Editing an antibody Fv against actinodefensin-associated protein B

The site on actinodefensin-associated protein B from Streptosporangiaceae posed a problem of mixed chemistry. It combined a stretch of strand and loop, where backbone groups were available for hydrogen bonding, with a helical region where hydrophobic side chains lay among acidic and polar ones. A binder had to cover the greasy parts without leaving the polar groups stripped of water and unpaired. Every structure and every effect on binding described here came from a structure prediction model, so they are plausible estimates and none was measured.

Target sequence, possibly one domain of the protein: MSARVAPHIILTPLPLGGAIMMDKLTLGTAELGEAEMTLLRSILEGAERPQGELVEQMRHIGWLIVEGND

Starting design, an Fv of 237 residues: VH: QVQLQQSGPGLVKPSQTLSLTCGISGDKGSLRGYVWNWLRQSPSRGLEWLGRTAYFTDPMNDYAVSMKSRITINPDTSRNQFSLQLNSVTPEDTAVYYCARELRLGGIRLFGTFAVWGRGTLVTVSS VL: QSVLTQPPSASGTPGQRVTISCSGSSSIIERGVVNWYQQVPGKPPKLLIYYNDKRPSGVSDRFSGSKSGTSASLAISGLQSEDEADYYCEAVHGSLDGSVFGGGTKLTVL

The two are predicted to dock like this:
């Protein structure tokens, strides 16, 4: 399984930890805490499976794209 | 369940200021952490978005371009409410005014997705 | 004309499936987000469908949304008398400086 942030989503890491995600088409946003950003980074790098509540919410609205075999 | 309670006068004279308040109560009824909107509805114009206030660390306001010169939205955390002021009204501002909260999926805020609505306040602008 | 165009009326009989269309440009329909609201007379709008095809908790699975190209659709299956209401589409896109609503469709249940 691989995961990537959708092309219309801007992910901006914050200097003190965490991140802001923004949908540049609709201006929807999410603020990620340090733990959430660490998890997301691990998923994007392939070190962890794309699972959990945050991932399911982002997949649900198309902010995270998960591609797997099959 | 969050509940939105609107208050304010139903009759305003032309050139005066329309002022409405939306009180927030109920389960998960906190001003902080959400995006709060004013909209209106009239037979001639239908549903229109007027503006919003997003209150996280500090309030951040956005107004419809057509309204920017006349509108102010103020959050008030101490009273757990937010207000609408619309200056220099004309009869074209006659409408039912609604406050609304945007949908939130965990930490994700879906701007323009109005999930919870107040009951509406008819405001008539007439001499 | 409005940015989003809906038919002014629609009708059906109990048990039927009805669709309500919402037409706009590809930049706001295809590349934006479409929401749907139900409004019973004398009440505020109620969110039925968000993000094109998602249902909020508590909304019946008889309601579904879809979009393709320059058009979005709300489908209501198993029509019931309680579905008689006005239905509004809304589009959300950065170019709209917020959001815009269609003119509404009055659904009559015969």
């Amino acid at each position: 399984m691989s995961a990537r942030v959708a092309p219309h989503i801007i992910l901006t890491p914050l200097p003190l930890g965490g991140a802001i995600m923004m949908d540049k088409l609709t201006l929807g946003t999410a603020e990620l805490g340090e733990a959430e950003m660490t998890l997301l980074r691990s998923i994007l790098e392939g070190a962890e499976r794309p699972q959990g509540e945050l991932v399911e919410q982002m997949r649900h609205i198309g902010w995270l794209i998960v591609e797997g075999n099959d | 369940q969050v509940q939105l309670q609107q208050s304010g006068p139903g009759l305003v004279k032309p050139s005066q200021t329309l002022s409405l308040t939306c009180g927030i109560s109920g389960d998960k009824g906190s001003l902080r952490g959400y995006v709060w909107n004013w909209l209106r509805q009239s037979p001639s114009r239908g549903l229109e978005w007027l503006g919003r206030t997003a209150y996280f660390t500090d309030p951040m306001n956005d107004y419809a371009v057509s309204m920017k010169s006349r509108i102010t939205i103020n959050p008030d955390t101490s009273r757990n409410q937010f207000s609408l002021q619309l200056n220099s009204v004309t009869p074209e501002d006659t409408a039912v005014y609604y406050c609304a909260r945007e949908l939130r999926l965990g930490g994700i805020r879906l701007f323009g997705t109005f999930a919870v609505w107040g009951r509406g306040t008819l405001v008539t602008v007439s001499s | 004309q409005s940015v989003l165009t809906q038919p002014p009326s629609a009708s059906g009989t109990p048990g039927q499936r009805v669709t309500i269309s919402c037409s706009g440009s590809s930049s706001i329909i295809e590349r934006g987000v479409v929401n749907w609201y139900q409004q019973v007379p004398g009440k505020p709008p109620k969110l039925l469908i968000y993000y094109n095809d998602k249902r909020p908790s508590g909304v019946s699975d008889r309601f579904s949304g879809s979009k393709s190209g320059t058009s979005a659709s709300l489908a209501i299956s198993g029509l019931q008398s309680e579905d008689e209401a006005d239905y509004y589409c809304e589009a959300v896109h950065g170019s709209l400086d917020g959001s815009v609503f269609g003119g509404g469709t009055k659904l009559t249940v015969l």

Binder residues carry H: for the heavy chain or L: for the light chain, and target residues have no prefix. Numbering is sequential along each chain and follows no antibody scheme.

In the starting model, CDR-H3 spanned both parts of the site. H:I108 lay against A30, Q57, M58, I61 and W63, H:R109 made a backbone-to-backbone hydrogen bond with T29, and H:F111 covered L27 and G28. On the light chain, L:Y50 and L:K54 engaged H60, while L:Y51 reached D23 and I61. L:V33 and L:V92 met T26, and L:H93 and L:G94 met L25. A script chose the edits, and each design was compared with the best one so far, called the reference, which was initially the starting design.

Design 1. L:Y51P/L:H93N scored about level with the reference. L:Y51, in CDR-L2, had hydrogen bonded to D23 and leaned on I61, and L:H93, in CDR-L3, had rested against L25. Proline cannot supply the tyrosine's hydrogen bond, and asparagine offers less surface than histidine, so a cost might have been expected. The model could not place this variant with confidence, however, which left the new contacts unknown and the tie unexplained. Neither edit was kept.

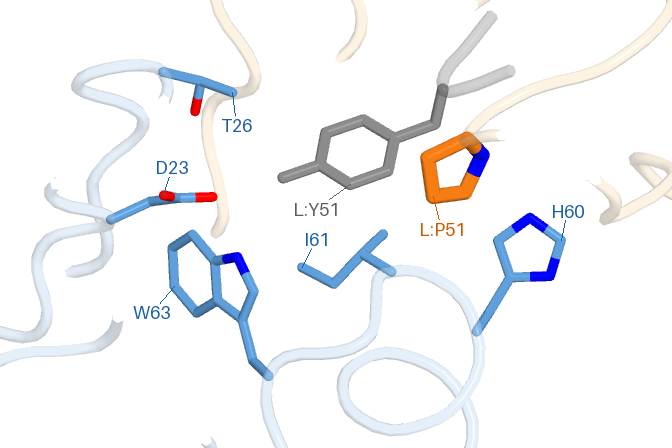
L:Y51P near target residues D23, T26, H60, I61 and W63, with the old side chain in gray, the new one in orange and the target's residues in blue. Only one of the repeated predictions is pictured each time, with dashes for its possible hydrogen bonds; the text goes by what most predictions agree on, which may be fewer bonds.

Design 2. H:A115D left the predicted likelihood of binding essentially unchanged. This CDR-H3 position had no persistent contact with the target as either alanine or aspartate. Elsewhere in the loop, H:I108 picked up L54, without an evident benefit. The added charge was presumably tolerated because it stayed clear of the target, and the reference was retained.

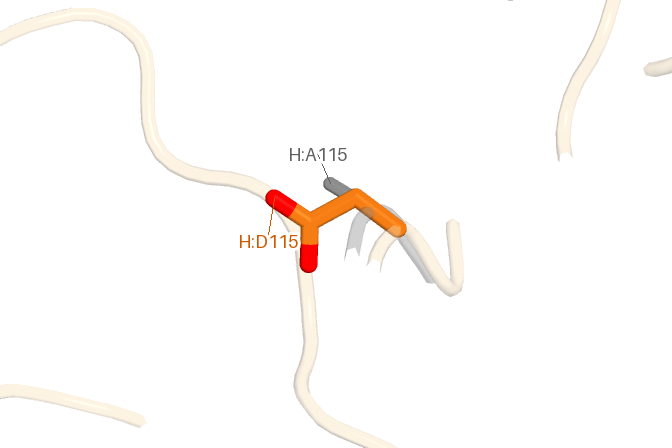
H:A115D, with no target residue near enough to be drawn.

Design 3. With L:Y51F, the Fv was less likely to bind, by the model. Phenylalanine kept the ring that had lain on I61 but lacked the hydroxyl that had bonded to the carboxylate of D23. Loss of that bond was a plausible cost, though no reliable pose emerged to confirm it. Design 1 had also lacked the hydroxyl and had held level in the company of another edit, so the bond could not be called indispensable. Tyrosine stayed.

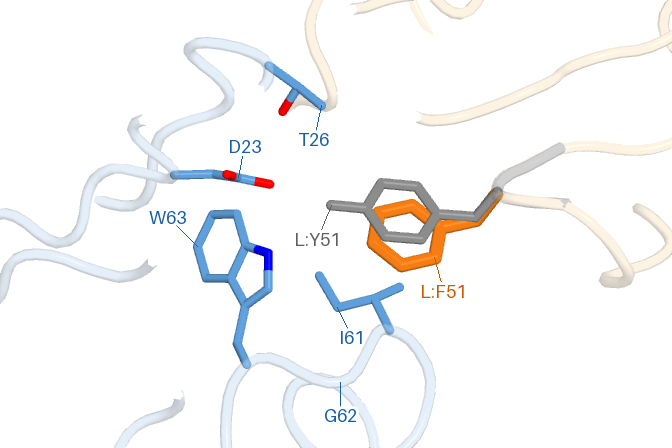
L:Y51F laid onto the earlier design's pose, with target residues D23, T26, I61, G62 and W63.

Design 4. H:G107L scored above the reference. The glycine in CDR-H3 had only grazed T29, A30 and E31, whereas leucine reached across to E36 in a target helix. Its neighbor H:I108 gave up contact with A30. Although glutamate is charged at its tip, its methylene groups offer a surface for a hydrocarbon side chain, and leucine probably helped by filling space that glycine had left open. This design became the reference.

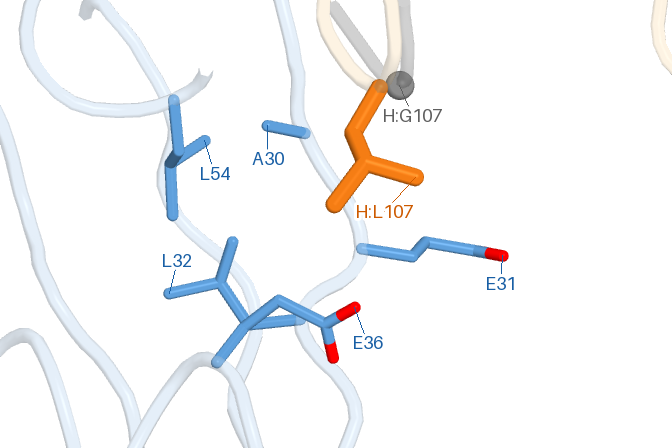
H:G107L with target residues A30, E31, L32, E36 and L54.

Design 5. L:Y50A fell far below the reference in the prediction. L:Y50 was a framework residue just ahead of CDR-L2, yet it had hydrogen bonded directly to H60. Alanine removed both the hydroxyl and the ring that held it within reach of the imidazole. The variant's pose was too uncertain to read, so the size of the drop only suggested that the tyrosine anchored this edge of the interface. The edit was discarded.

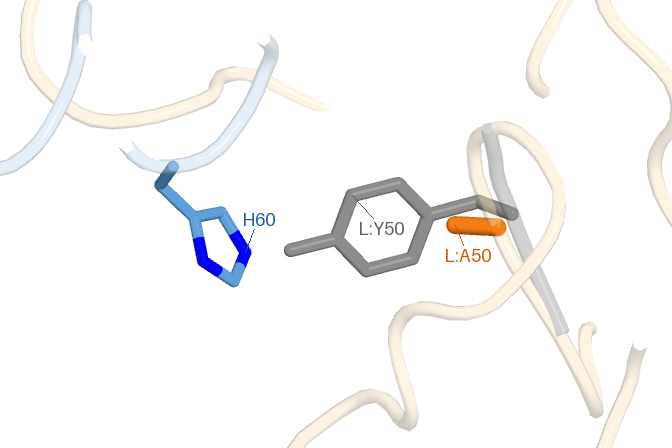
L:Y50A placed on the pose of the earlier design, beside target residue H60.

Design 6. By the model, H:L107F made binding less likely. Phenylalanine kept leucine's contact with E36, extended to L54 and formed a hydrogen bond to Q57 involving the backbone. The contacts therefore did not explain the decline. A flat, rigid ring may have fitted this space less comfortably than a smaller branched chain, even while touching more of the target. Leucine remained in the reference.

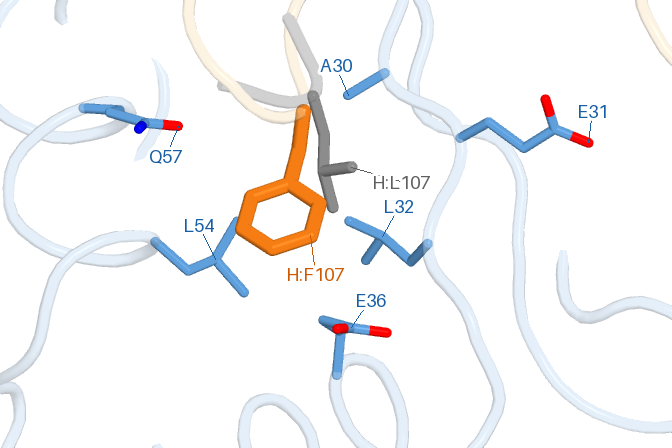
H:L107F among target residues A30, E31, L32, E36, L54 and Q57.

Design 7. H:F111P gave a design that was more likely to bind, by the model. In the reference, this CDR-H3 phenylalanine lay against L27 alone, having lost its initial contact with G28. Proline sat against both. A glycine leaves the target's backbone exposed, and a compact ring could plausibly settle close to it. Proline also restricts its own backbone, which may have steadied the loop near the bond between H:R109 and T29. The edit was carried forward alongside H:G107L.

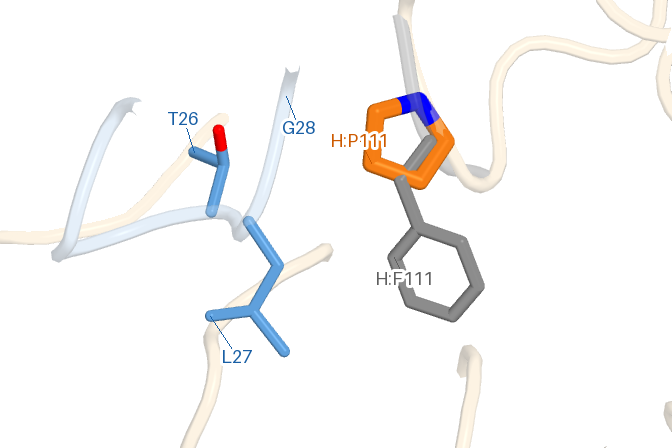
H:F111P next to target residues T26, L27 and G28.

Design 8. L:V92T scored below the reference. By this stage the CDR-L3 valine only brushed T26, and threonine did the same, so the target contacts offered no explanation. The two side chains are nearly the same shape, but threonine replaces a methyl with a hydroxyl. That group found no hydrogen bond to the target and may have been unfavorable in a partly enclosed position. Valine was retained.

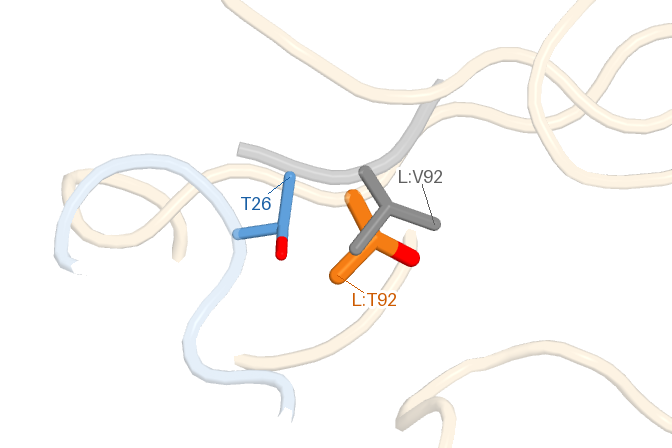
L:V92T with target residue T26.

Design 9. The model judged H:G106I less likely to bind than the reference. This CDR-H3 glycine had made only glancing contact with Q57. Isoleucine pressed against E53 and Q57, and both H:L107 and H:I108 gained L54, but the hydrogen bond from L:Y50 to H60 disappeared. The added bulk may have shifted the Fv on the helix, trading a useful polar bond for less useful packing. A side chain had helped at the neighboring glycine in design 4, but this one was not kept.

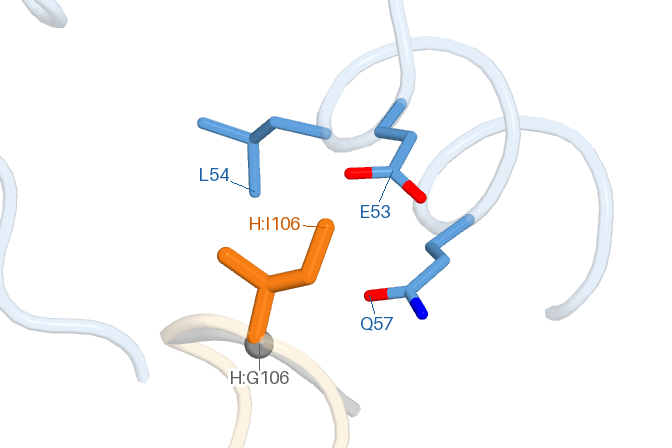
H:G106I facing target residues E53, L54 and Q57.

Design 10. H:R109K/L:Y51L scored far below the reference. In CDR-H3, lysine preserved the main-chain hydrogen bond to T29, as expected for a bond that does not use the side chain. Leucine at L:51 touched T26 and I61 but could not bond to D23. Farther away, H:I108 lost M58, and L:G94 lost its backbone bond to L25, suggesting a disturbance across the interface. The result was compatible with the preference for tyrosine seen in design 3, but the damage could not be divided between the edits. Both were dropped.

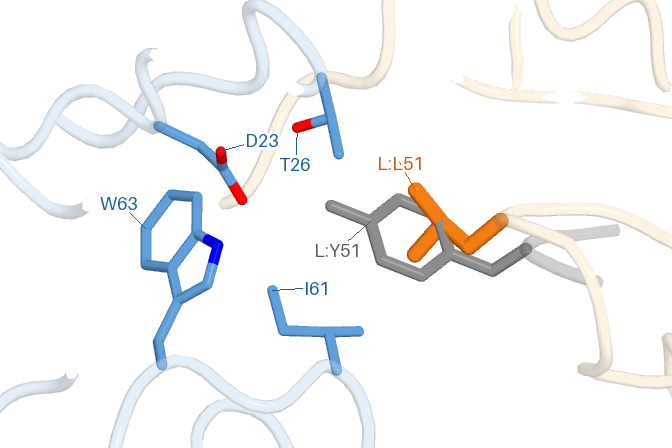
L:Y51L with target residues D23, T26, I61 and W63.

Design 11. L:Y50K was much less likely to bind, by the model. Lysine still lay against H60 but did not reproduce the tyrosine's hydrogen bond. L:Y51 also lost its bond to D23, and L:K54 lost its bond to the H60 backbone, while a new contact between H:L105 and Q57 evidently did not compensate. With both alanine and lysine faring so poorly, the inference was that this position needed the rigid reach and hydroxyl of tyrosine, perhaps also to keep its neighbors aligned. The reference stood.

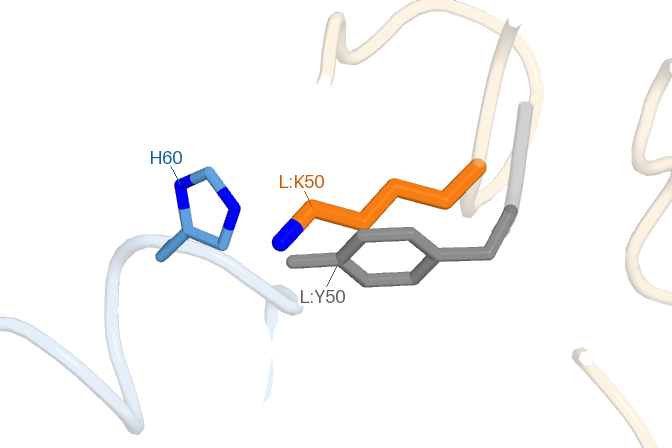
L:Y50K beside target residue H60.

Design 12. L:V33L came in below the reference in predicted binding. Valine and leucine at this CDR-L1 position both rested on T26, so the contacts did not account for the difference. Leucine is longer and branches farther from the backbone, and it may have crowded a spot that valine already filled. The edit was not adopted.

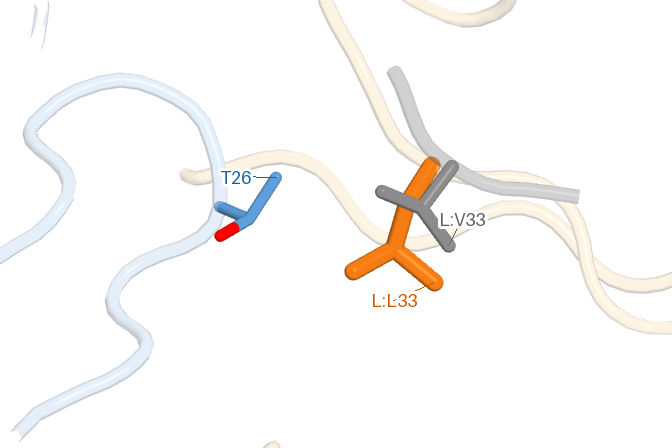
L:V33L against target residue T26.

Design 13. L:R31D/L:G94A raised the likelihood of binding, by the model. In CDR-L1, arginine had scarcely reached L25, whereas aspartate sat against it. In CDR-L3, alanine kept the glycine's backbone bond to L25 and added contact with L27. A methyl group suits a nearby leucine, and the shorter side chain at L:31 may have allowed a closer fit. No salt bridge appeared to explain a benefit from the charge reversal. Neither edit was tested alone, so the gain belonged to the pair, and both entered the reference.

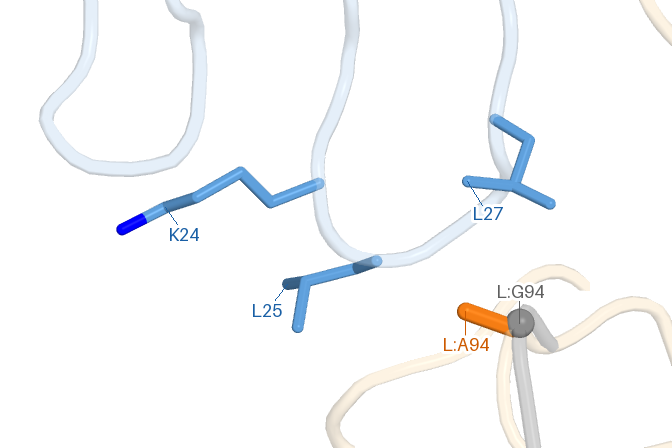
L:G94A with target residues K24, L25 and L27.

Design 14. H:L107E/L:D31R scored below the reference. Glutamate lost the leucine's contact with E36 and merely skimmed T29, A30, E31 and Q57, although H:I108 gained L54. Repulsion from E31 and E36 was a reasonable explanation for its poor fit. The restored arginine at L:31 again made only faint contact with L25. Either edit could have caused the decline, so this design did not establish the separate value of L:D31. Neither was carried forward.

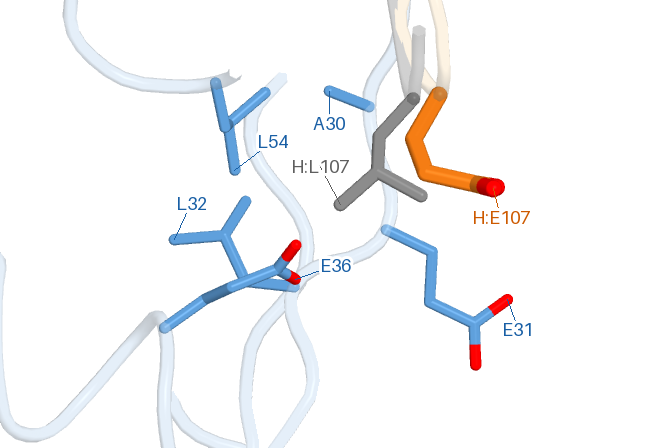
H:L107E near target residues A30, E31, L32, E36 and L54.

Design 15. H:T57S made no appreciable difference to the prediction. Neither threonine nor serine at this CDR-H2 position held a lasting contact with the target. Removing a methyl group away from the interface presumably changed little, and the reference was left as it was.

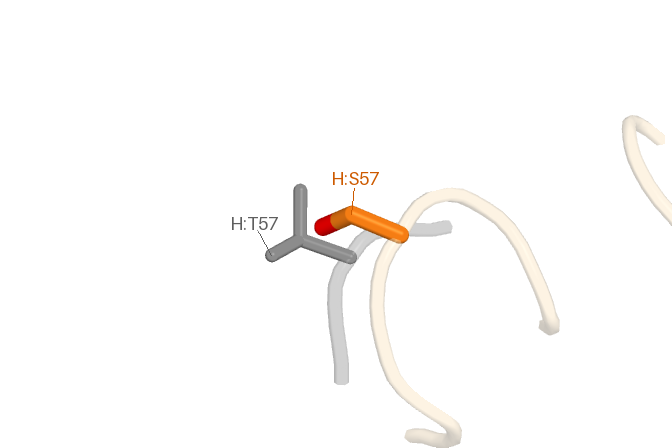
H:T57S, with no target residue within drawing range.

The best design overall was design 13, carrying H:G107L/H:F111P/L:R31D/L:G94A. It scored far above the starting design, and its interface was predicted with confidence. In that model, L:Y51 hydrogen bonded to W63 as well as D23.

Final design: VH: QVQLQQSGPGLVKPSQTLSLTCGISGDKGSLRGYVWNWLRQSPSRGLEWLGRTAYFTDPMNDYAVSMKSRITINPDTSRNQFSLQLNSVTPEDTAVYYCARELRLGLIRLPGTFAVWGRGTLVTVSS VL: QSVLTQPPSASGTPGQRVTISCSGSSSIIEDGVVNWYQQVPGKPPKLLIYYNDKRPSGVSDRFSGSKSGTSASLAISGLQSEDEADYYCEAVHASLDGSVFGGGTKLTVL

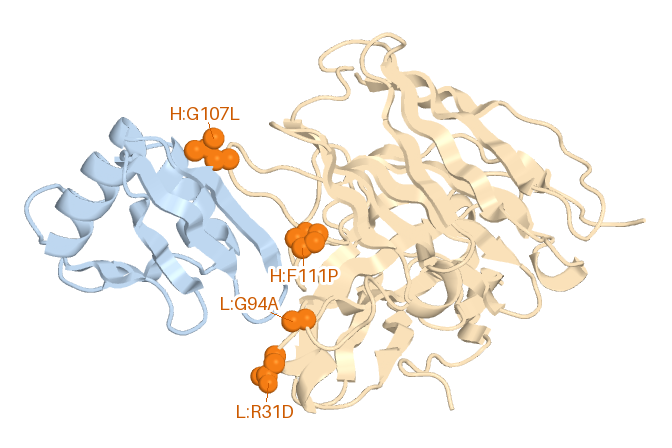
The whole final complex, with the target in pale blue, the binder in pale orange and the side chains that differ from the start as orange spheres.

For this target, the predictions favored a close-fitting CDR-H3 beside a polar anchor on the light chain. In CDR-H3, that meant a medium aliphatic side chain at H:107 against E36, proline at H:111 over L27 and G28, and glycine at H:106. H:I108, which was never edited, supplied the hydrophobic contact with Q57, M58, I61 and W63. On the light chain, the clearest preference was for tyrosine at L:50, bonded to H60 and accompanied by L:K54. Tyrosine was also favored, less conclusively, at L:51 facing D23. Near L25 to L27, the model preferred small side chains: valine at L:33 and L:92, and L:D31 with L:A94 as a pair. The backbone bonds from H:R109 to T29 and from L:A94 to L25 completed the interface.

The predictions argued against replacing L:Y50, adding bulk at H:106 or L:33, and putting a hydroxyl at L:92. At H:107 they disfavored an aromatic ring and possibly an acid. Extra contacts alone did not make a design more likely to bind in the model, particularly when an existing hydrogen bond was lost along the way.